Student: The target is an ester cyclase from Streptacidiphilus pinicola.

Target sequence: MGRGRPLTVEPLRTAVRDGLWRANPDLHMDVEWIAAHGDRVSAWCYGSGTHSATWVLPPSVGGFAGQALAPTGRRWRSACAVTYRIADGRIVDVWGIWDWLDLLSQVGVVTIGPSA

Starting minibinder: MSSRFRFSPDGVYAYDDEEVERVINSDDDDVDILVIYAIILNLAIYIYENGEEKMLSKALSDLFFLTFDDASPEEAKRVLKYFYEYIKRRRRR

Structure prediction before any mutation:
Amino acid sequence: MGRGRPLTVEPLRTAVRDGLWRANPDLHMDVEWIAAHGDRVSAWCYGSGTHSATWVLPPSVGGFAGQALAPTGRRWRSACAVTYRIADGRIVDVWGIWDWLDLLSQVGVVTIGPSA
Amino acid sequence: MSSRFRFSPDGVYAYDDEEVERVINSDDDDVDILVIYAIILNLAIYIYENGEEKMLSKALSDLFFLTFDDASPEEAKRVLKYFYEYIKRRRRR
């Protein structure tokens, strides 16, 4: 009856588990609100942690892709949103957006690319 | 006794206690982990609806980490059971 499927795309798992979570082992998630509409559920969250281990940034962080950030020891708190889609009583998709610019600026990694 | 918060039939599934207990008591080989995750999500919405902000964060944080840690059905059922038993205690008292 239908097919079970992993909820995560491997690049997203790599960015979160093997990158963010490994580099910030005290990662904590505060959920401010959750709302459902149709077949989707969204939550507005704040993640927080202390950058205490090396973090190899995945391609999803844009211009920082592949950089290894030595631990800065800096604490951060930044917003994220997670959306789930449900079909036939199953979570069939999950998406996330994280405010990477805010996070990376708090730990001291800000890319400024002047055009002129 | 049933959950007060239910999603629409467009793909969000409403659960009652009997269905949740059936999933908890299933063999690990017979359970669909994505169903377990959907039930946890429903329980989180129920928790939010009842003003339990600390438990909402824990429920969704646990779901988040289960998802990205490639959890086993056993681990997922353990989390489901925790939140289900929490809700049951509070509904009855």

Tutor: The structures and binding outcomes here are all predictions, so experiments might show something different.

Student: Does T67I improve the binder's affinity for the target?

Tutor: Yes, predicted affinity improves, and this mutant becomes the working design. In the binder's third helix, T67 rests against target L7. Isoleucine instead packs against target Y84, and a backbone hydrogen bond forms with target R13, although binder F7 loses touch with target A36. Replacing a hydroxyl with more hydrocarbon probably suits this nonpolar patch.

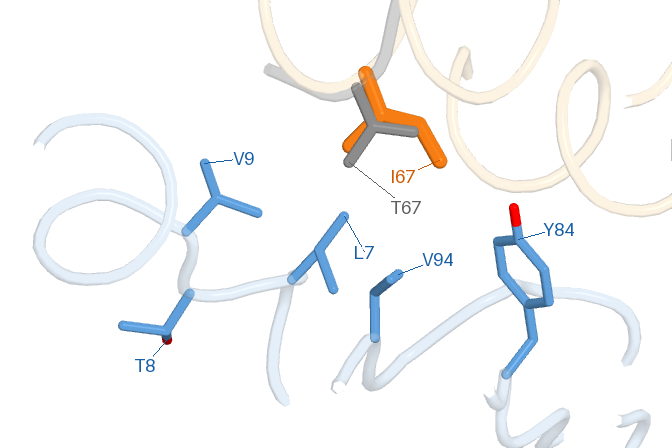
T67I beside target L7, T8, V9, Y84 and V94, with the old side chain gray, the new one orange and target residues blue. Each close-up shows one of several predicted models, with close polar atoms joined by dashes; the text counts only contacts that most of the models share.

Student: Would S8Q/D32W/S57A be a gain or a loss for binding?

Tutor: A large predicted loss. Binder D32, in a loop, forms a salt bridge with target R90, whereas tryptophan can only lie against it. In helix 3, alanine gives up the hydrogen bond from S57 to the backbone of target V31. Loop position 8 has no lasting contact either way, so the two lost polar interactions are the likelier causes.

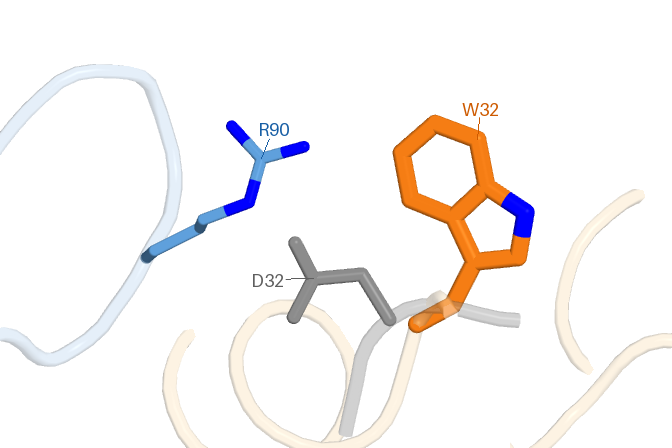
D32W next to target R90.

Student: Is the V20I mutant worse at binding than the working design?

Tutor: No, it is predicted to be about equivalent, and V20 stays. This position is in helix 1, where neither valine nor the slightly larger isoleucine makes steady contact with the target.

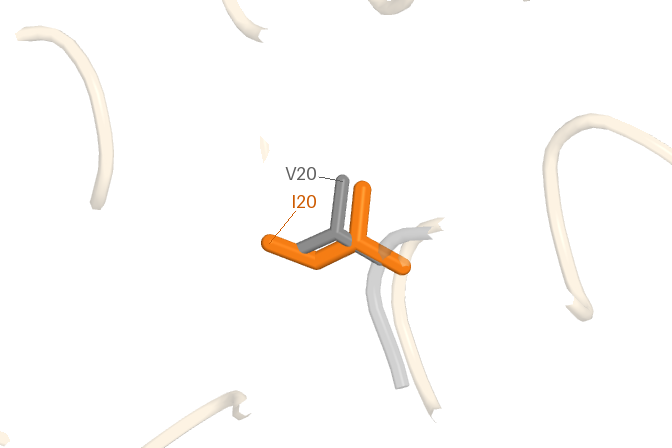
V20I, with no target residue near enough to draw.

Student: Which binds more strongly, D32E/L41S/S57I or the working design?

Tutor: The working design, by a wide predicted margin. The mutant cannot be placed reliably on the target, so its contacts are unknown. Binder L41, in helix 2, normally sits among target V41, Y84, I86 and I91, a hydrophobic cluster that small, polar serine would probably fill poorly. Isoleucine also lacks the hydroxyl of S57, while D32E keeps the charge.

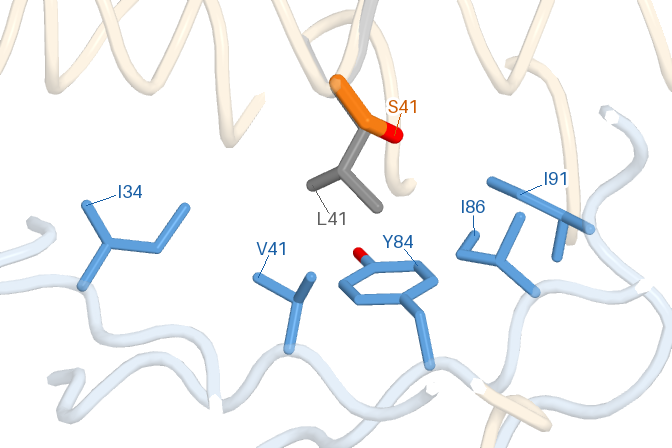
L41S laid onto the earlier design's pose, among target I34, V41, Y84, I86 and I91.

Student: Would Y13T/Y48W/S57W make a stronger or weaker binder?

Tutor: Weaker, in the prediction. Binder loop residue Y13 loses its contact with target G89. In helix 2, Y48 touches target W33 and I34, but tryptophan keeps only I34. Binder W57 lies against target H28 and V31 without serine's hydrogen bond. Any of these losses could contribute.

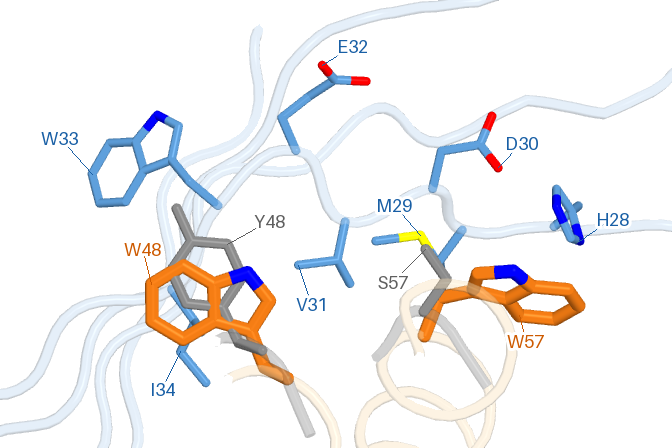
S57W and Y48W along target residues H28 to I34.

Student: What happens to affinity when D29E/F64M/F65Y is introduced?

Tutor: Predicted affinity rises, and all three changes join the working design. In helix 3, F64 touches target V16, whereas flexible methionine reaches target V82, Y84 and V94. Binder Y65 keeps target W21 but loses L27, and binder F68 gains packing and a backbone hydrogen bond with target R17. Loop position 29 makes no steady contact, so a better fit of helix 3 is the plausible explanation.

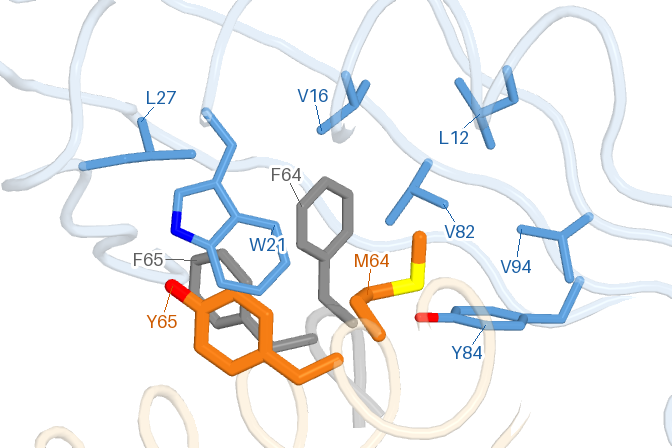
F64M and F65Y with target L12, V16, W21, L27, V82, Y84 and V94.

Student: Does A38W/L41Y/I45V improve affinity?

Tutor: No, predicted affinity drops sharply, and no dependable bound arrangement emerges. All three lie in helix 2, where A38 faces target R90, L41 meets target V41, Y84 and I91, and I45 covers target I34 and V41. Two bulky rings may overcrowd this face, while valine shortens a packing side chain.

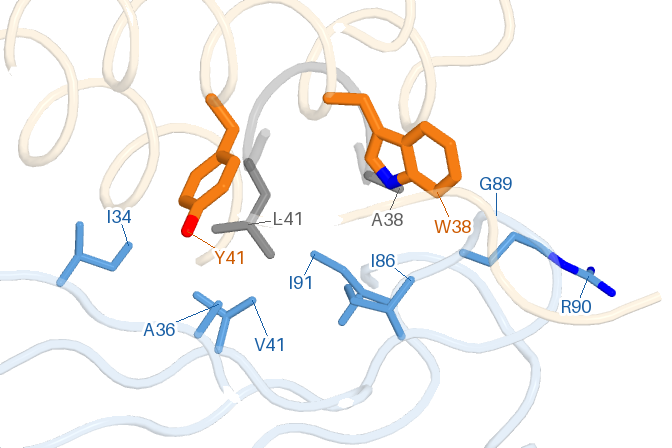
L41Y and A38W with target I34, A36, V41, I86, G89, R90 and I91.

Student: Is L41Q/I45V/M64Q a gain or a loss?

Tutor: A heavy computed loss, again without a trustworthy placement. Binder L41 and M64 both pack around target Y84 and nearby aliphatic residues. Glutamine is of similar size, but burying its amide without hydrogen-bond partners is costly, which may explain the result. I45V could also contribute.

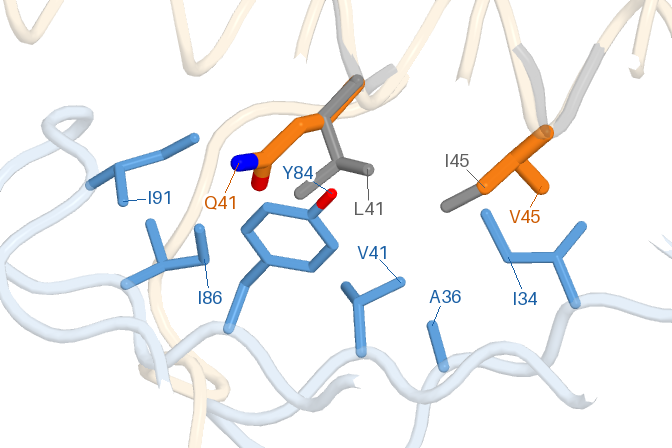
L41Q and I45V laid onto the earlier design's pose, with target I34, A36, V41, Y84, I86 and I91.

Student: Does Y37H/L41M/Y65F bind worse than the working design?

Tutor: Yes, it is predicted to be much worse. Yet H37 in helix 2 still meets target I91, M41 keeps leucine's partners, and F65 regains target L27. The losses appear elsewhere: binder Y15 gives up a hydrogen bond to the backbone of target G89, and binder L63 and M64 leave target Y84. Modest changes may therefore disturb neighboring contacts.

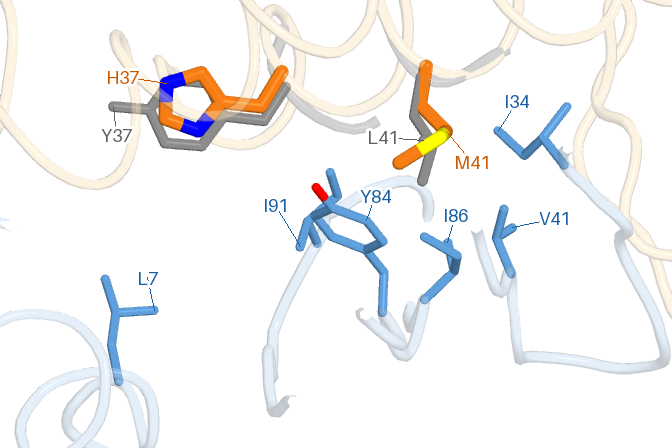
L41M and Y37H with target L7, I34, V41, Y84, I86 and I91.

Student: How does E53K/F68M/D69Q rank against the working design?

Tutor: The mutant is predicted to bind more strongly, so these helix 3 changes are carried forward. Binder E53 has no steady partner, but lysine reverses the charge and forms a salt bridge with target E32. Binder M68 keeps phenylalanine's packing against target L12, R13 and V16 and its backbone hydrogen bonds, trading packing on V9 and R17 for W21. D69Q sacrifices a salt bridge with target R17, and binder M64 leaves target Y84. The new contacts may outweigh these losses, though no change is isolated.

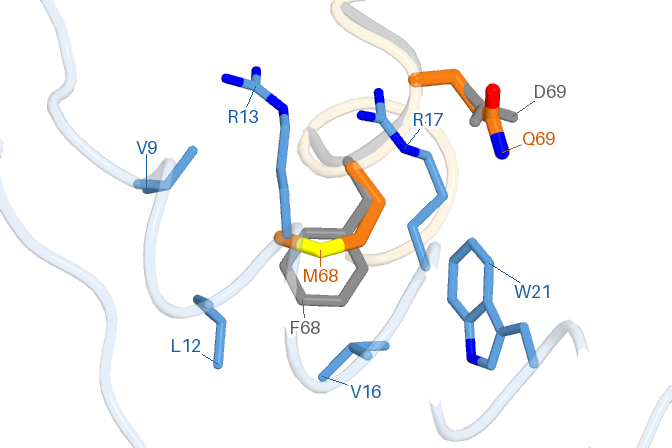
F68M and D69Q with target V9, L12, R13, V16, R17 and W21.

Student: With S8A/S61T/L63P, would you call the binder stronger or weaker?

Tutor: Weaker, as modelled. In helix 3, T61 gains packing against target M29, but proline loses the contact L63 makes with target Y84. Position 8 goes from grazing the target to no steady contact. The binder shifts, and its L41 leaves target V41. Proline lacks a backbone NH and may distort the helix.

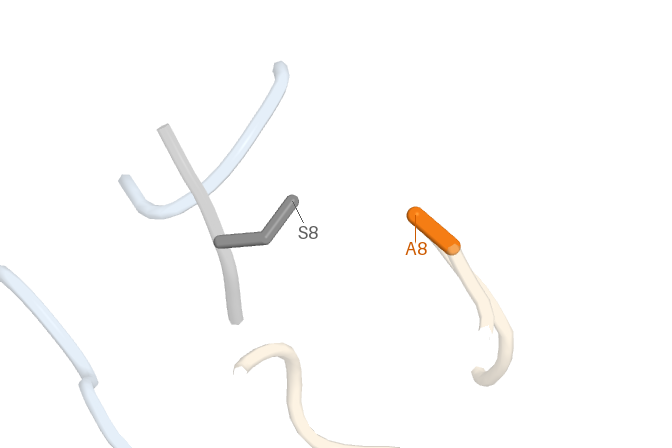
S8A with the old binder laid onto the new pose and no target residue close enough to draw.

Student: What does D32Y/Y37I/L60M do to affinity?

Tutor: Predicted affinity falls. Binder I37 retains target I91, and M60 in helix 3 retains target V31 and I34. Binder Y32 touches target R90 but cannot form the salt bridge, a plausible cost. Binder L34 also loses target R90, and L41 loses target I91.

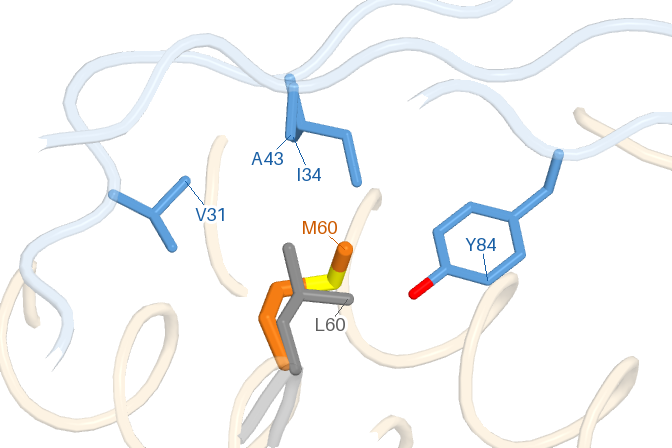
L60M with target V31, I34, A43 and Y84.

Student: Is affinity improved by E29N/L60Y/Y65L?

Tutor: No, computed affinity drops. Binder Y60 keeps leucine's partners and adds target A43, C45 and Y84, even hydrogen bonding to Y84, while binder L63 loses that residue. The smaller L65 still meets target W21, and position 29 remains without a partner. Tyrosine may crowd its neighbor, but the contacts do not clearly explain the drop.

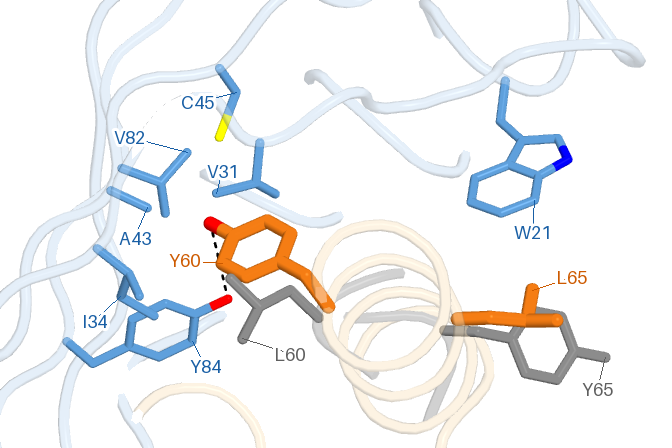
L60Y and Y65L with target W21, V31, I34, A43, C45, V82 and Y84.

Student: Would P9L/S57F/S61W be a gain or a loss?

Tutor: A predicted loss, despite added packing. Binder loop residue L9 newly reaches target I86, F57 spreads over target M29, V31, A43 and C45, and W61 meets target W21, L27 and M29. However, the S57 hydrogen bond and the salt bridge from binder K53 to target E32 both disappear. Extra hydrophobic contact apparently fails to replace them.

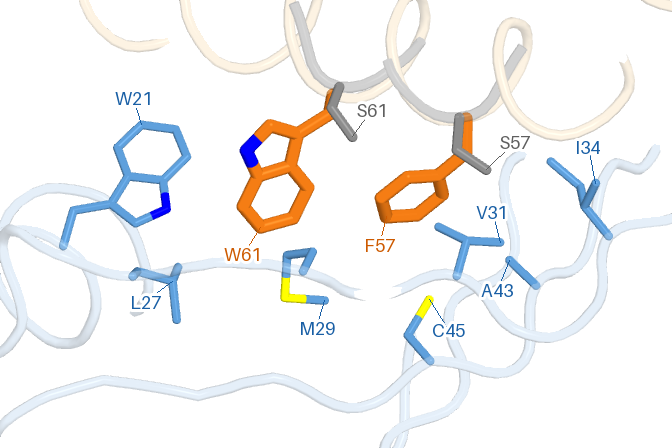
S57F and S61W, the old binder laid onto the new pose, with target W21, L27, M29, V31, I34, A43 and C45.

Student: Is P9V/D32N/L41M worse at binding than the working design?

Tutor: Yes, the prediction is worse. Binder V9 and M41 both gain target I86, and M41 keeps leucine's other partners. Binder N32 resembles aspartate in shape but is neutral, and it only brushes target R90. That points toward the lost salt bridge, although L41M also appears in an earlier losing mutant.

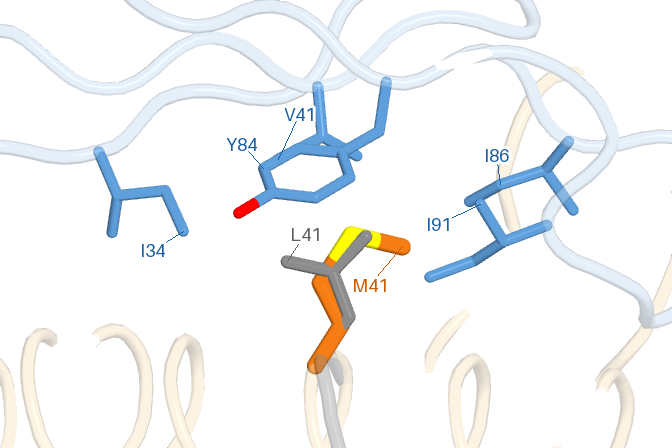
L41M with target I34, V41, Y84, I86 and I91.

Student: Between E29K/Y48H/L63Y and the working design, which binds more strongly?

Tutor: The working design is predicted to be far stronger. Binder K29 has no steady contact, H48 keeps target W33 and I34, and Y63 adds target I91 to Y84. But the binder shifts, separating its L34, L41 and M68 from target L7, V41 and L12, respectively. The larger residue at 63 might be wedging the surfaces apart.

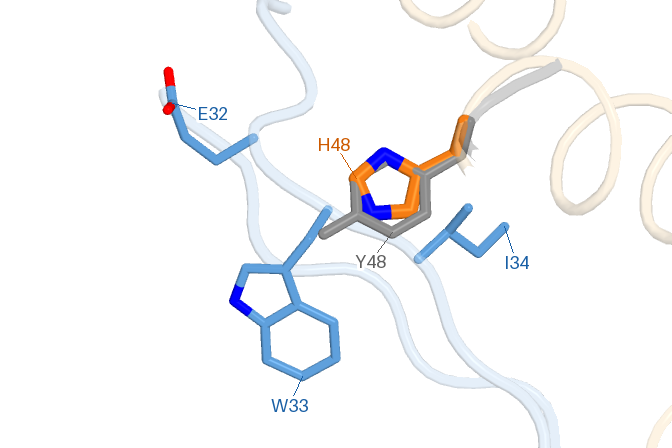
Y48H with target E32, W33 and I34.

Student: If L34A/A38L/Y48L were made, would the binder be stronger or weaker?

Tutor: Much weaker, by prediction. Along helix 2, L38 adds target I86, G89 and I91 to alanine's contact with R90. However, L34A loses target L7, Y48L loses target W33, and binder L56 leaves target I34. Thinner packing toward both ends of the helix, or crowding at 38, could be responsible.

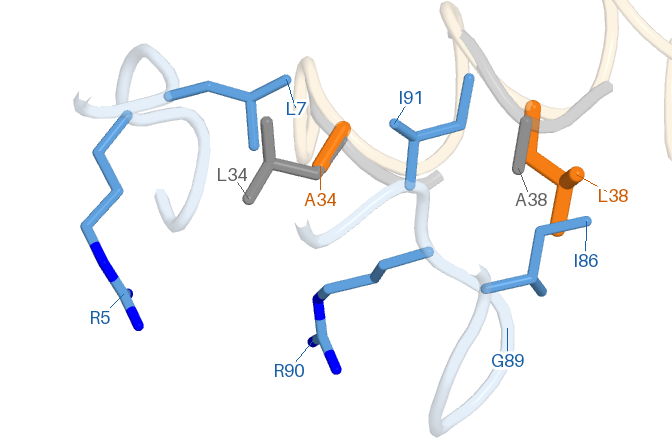
L34A and A38L with target R5, L7, I86, G89, R90 and I91.

Student: What happens to affinity with L34N/L56A/I67T?

Tutor: It is predicted to fall. Binder N34 keeps the backbone hydrogen bond with target I91 but stops packing against L7 and R90. In helix 3, A56 only grazes target V31, where leucine covers V31 and I34. Binder T67 keeps its bond to target R13 but loses V9. All three remove hydrophobic contact, the likely common cost.

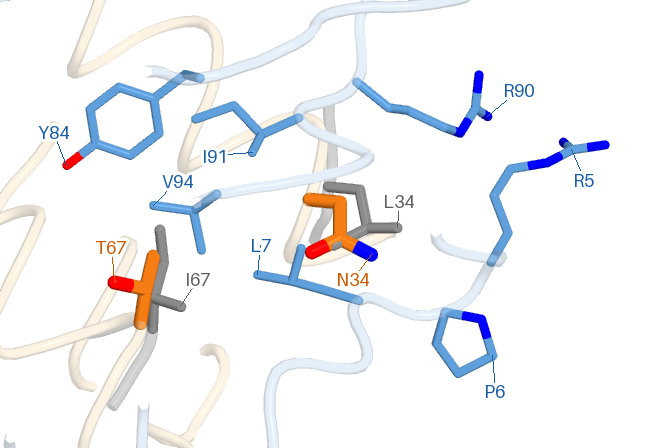
L34N and I67T with target R5, P6, L7, Y84, R90, I91 and V94.

Student: Which design is best overall?

Tutor: The one carrying D29E/E53K/F64M/F65Y/T67I/F68M/D69Q. It is predicted to bind far better than the start, with a confidently modelled interface.

Final sequence: MSSRFRFSPDGVYAYDDEEVERVINSDDEDVDILVIYAIILNLAIYIYENGEKKMLSKALSDLMYLIMQDASPEEAKRVLKYFYEYIKRRRRR

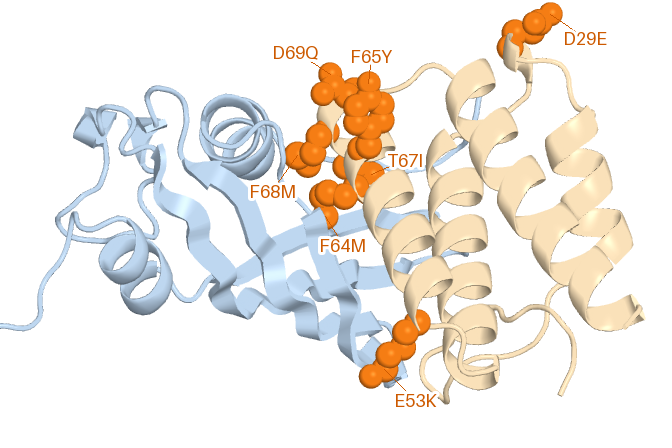
The final complex, with the target pale blue, the binder pale orange and side chains that differ from the start as orange spheres.

Student: What does this target want from a binder?

Tutor: The predictions favor a closely fitted hydrophobic face on helices 2 and 3, though most changes come in groups, so individual preferences are inferences. On helix 2, that means leucine at 41 against target V41, Y84 and I91, flanked by binder L34, Y37, a small A38 and I45, with tyrosine at 48 against target W33 and I34. On helix 3, leucines at 56, 60 and 63 cover target V31, I34 and Y84. Isoleucine over threonine at 67 is the one gain shown on its own. Methionine at 68 and tyrosine at 65 suit the target's helical patch around V16 and W21.

Around that face, the predictions favor specific polar partners: binder D32 with target R90, binder K53 with target E32, and binder S57 with the backbone of target V31. They disfavor mutants that put polar residues at 41, bulk at 38 or 57, or proline in helix 3, as well as those that trim the packing leucines or trade a salt bridge or hydrogen bond for more hydrophobic contact.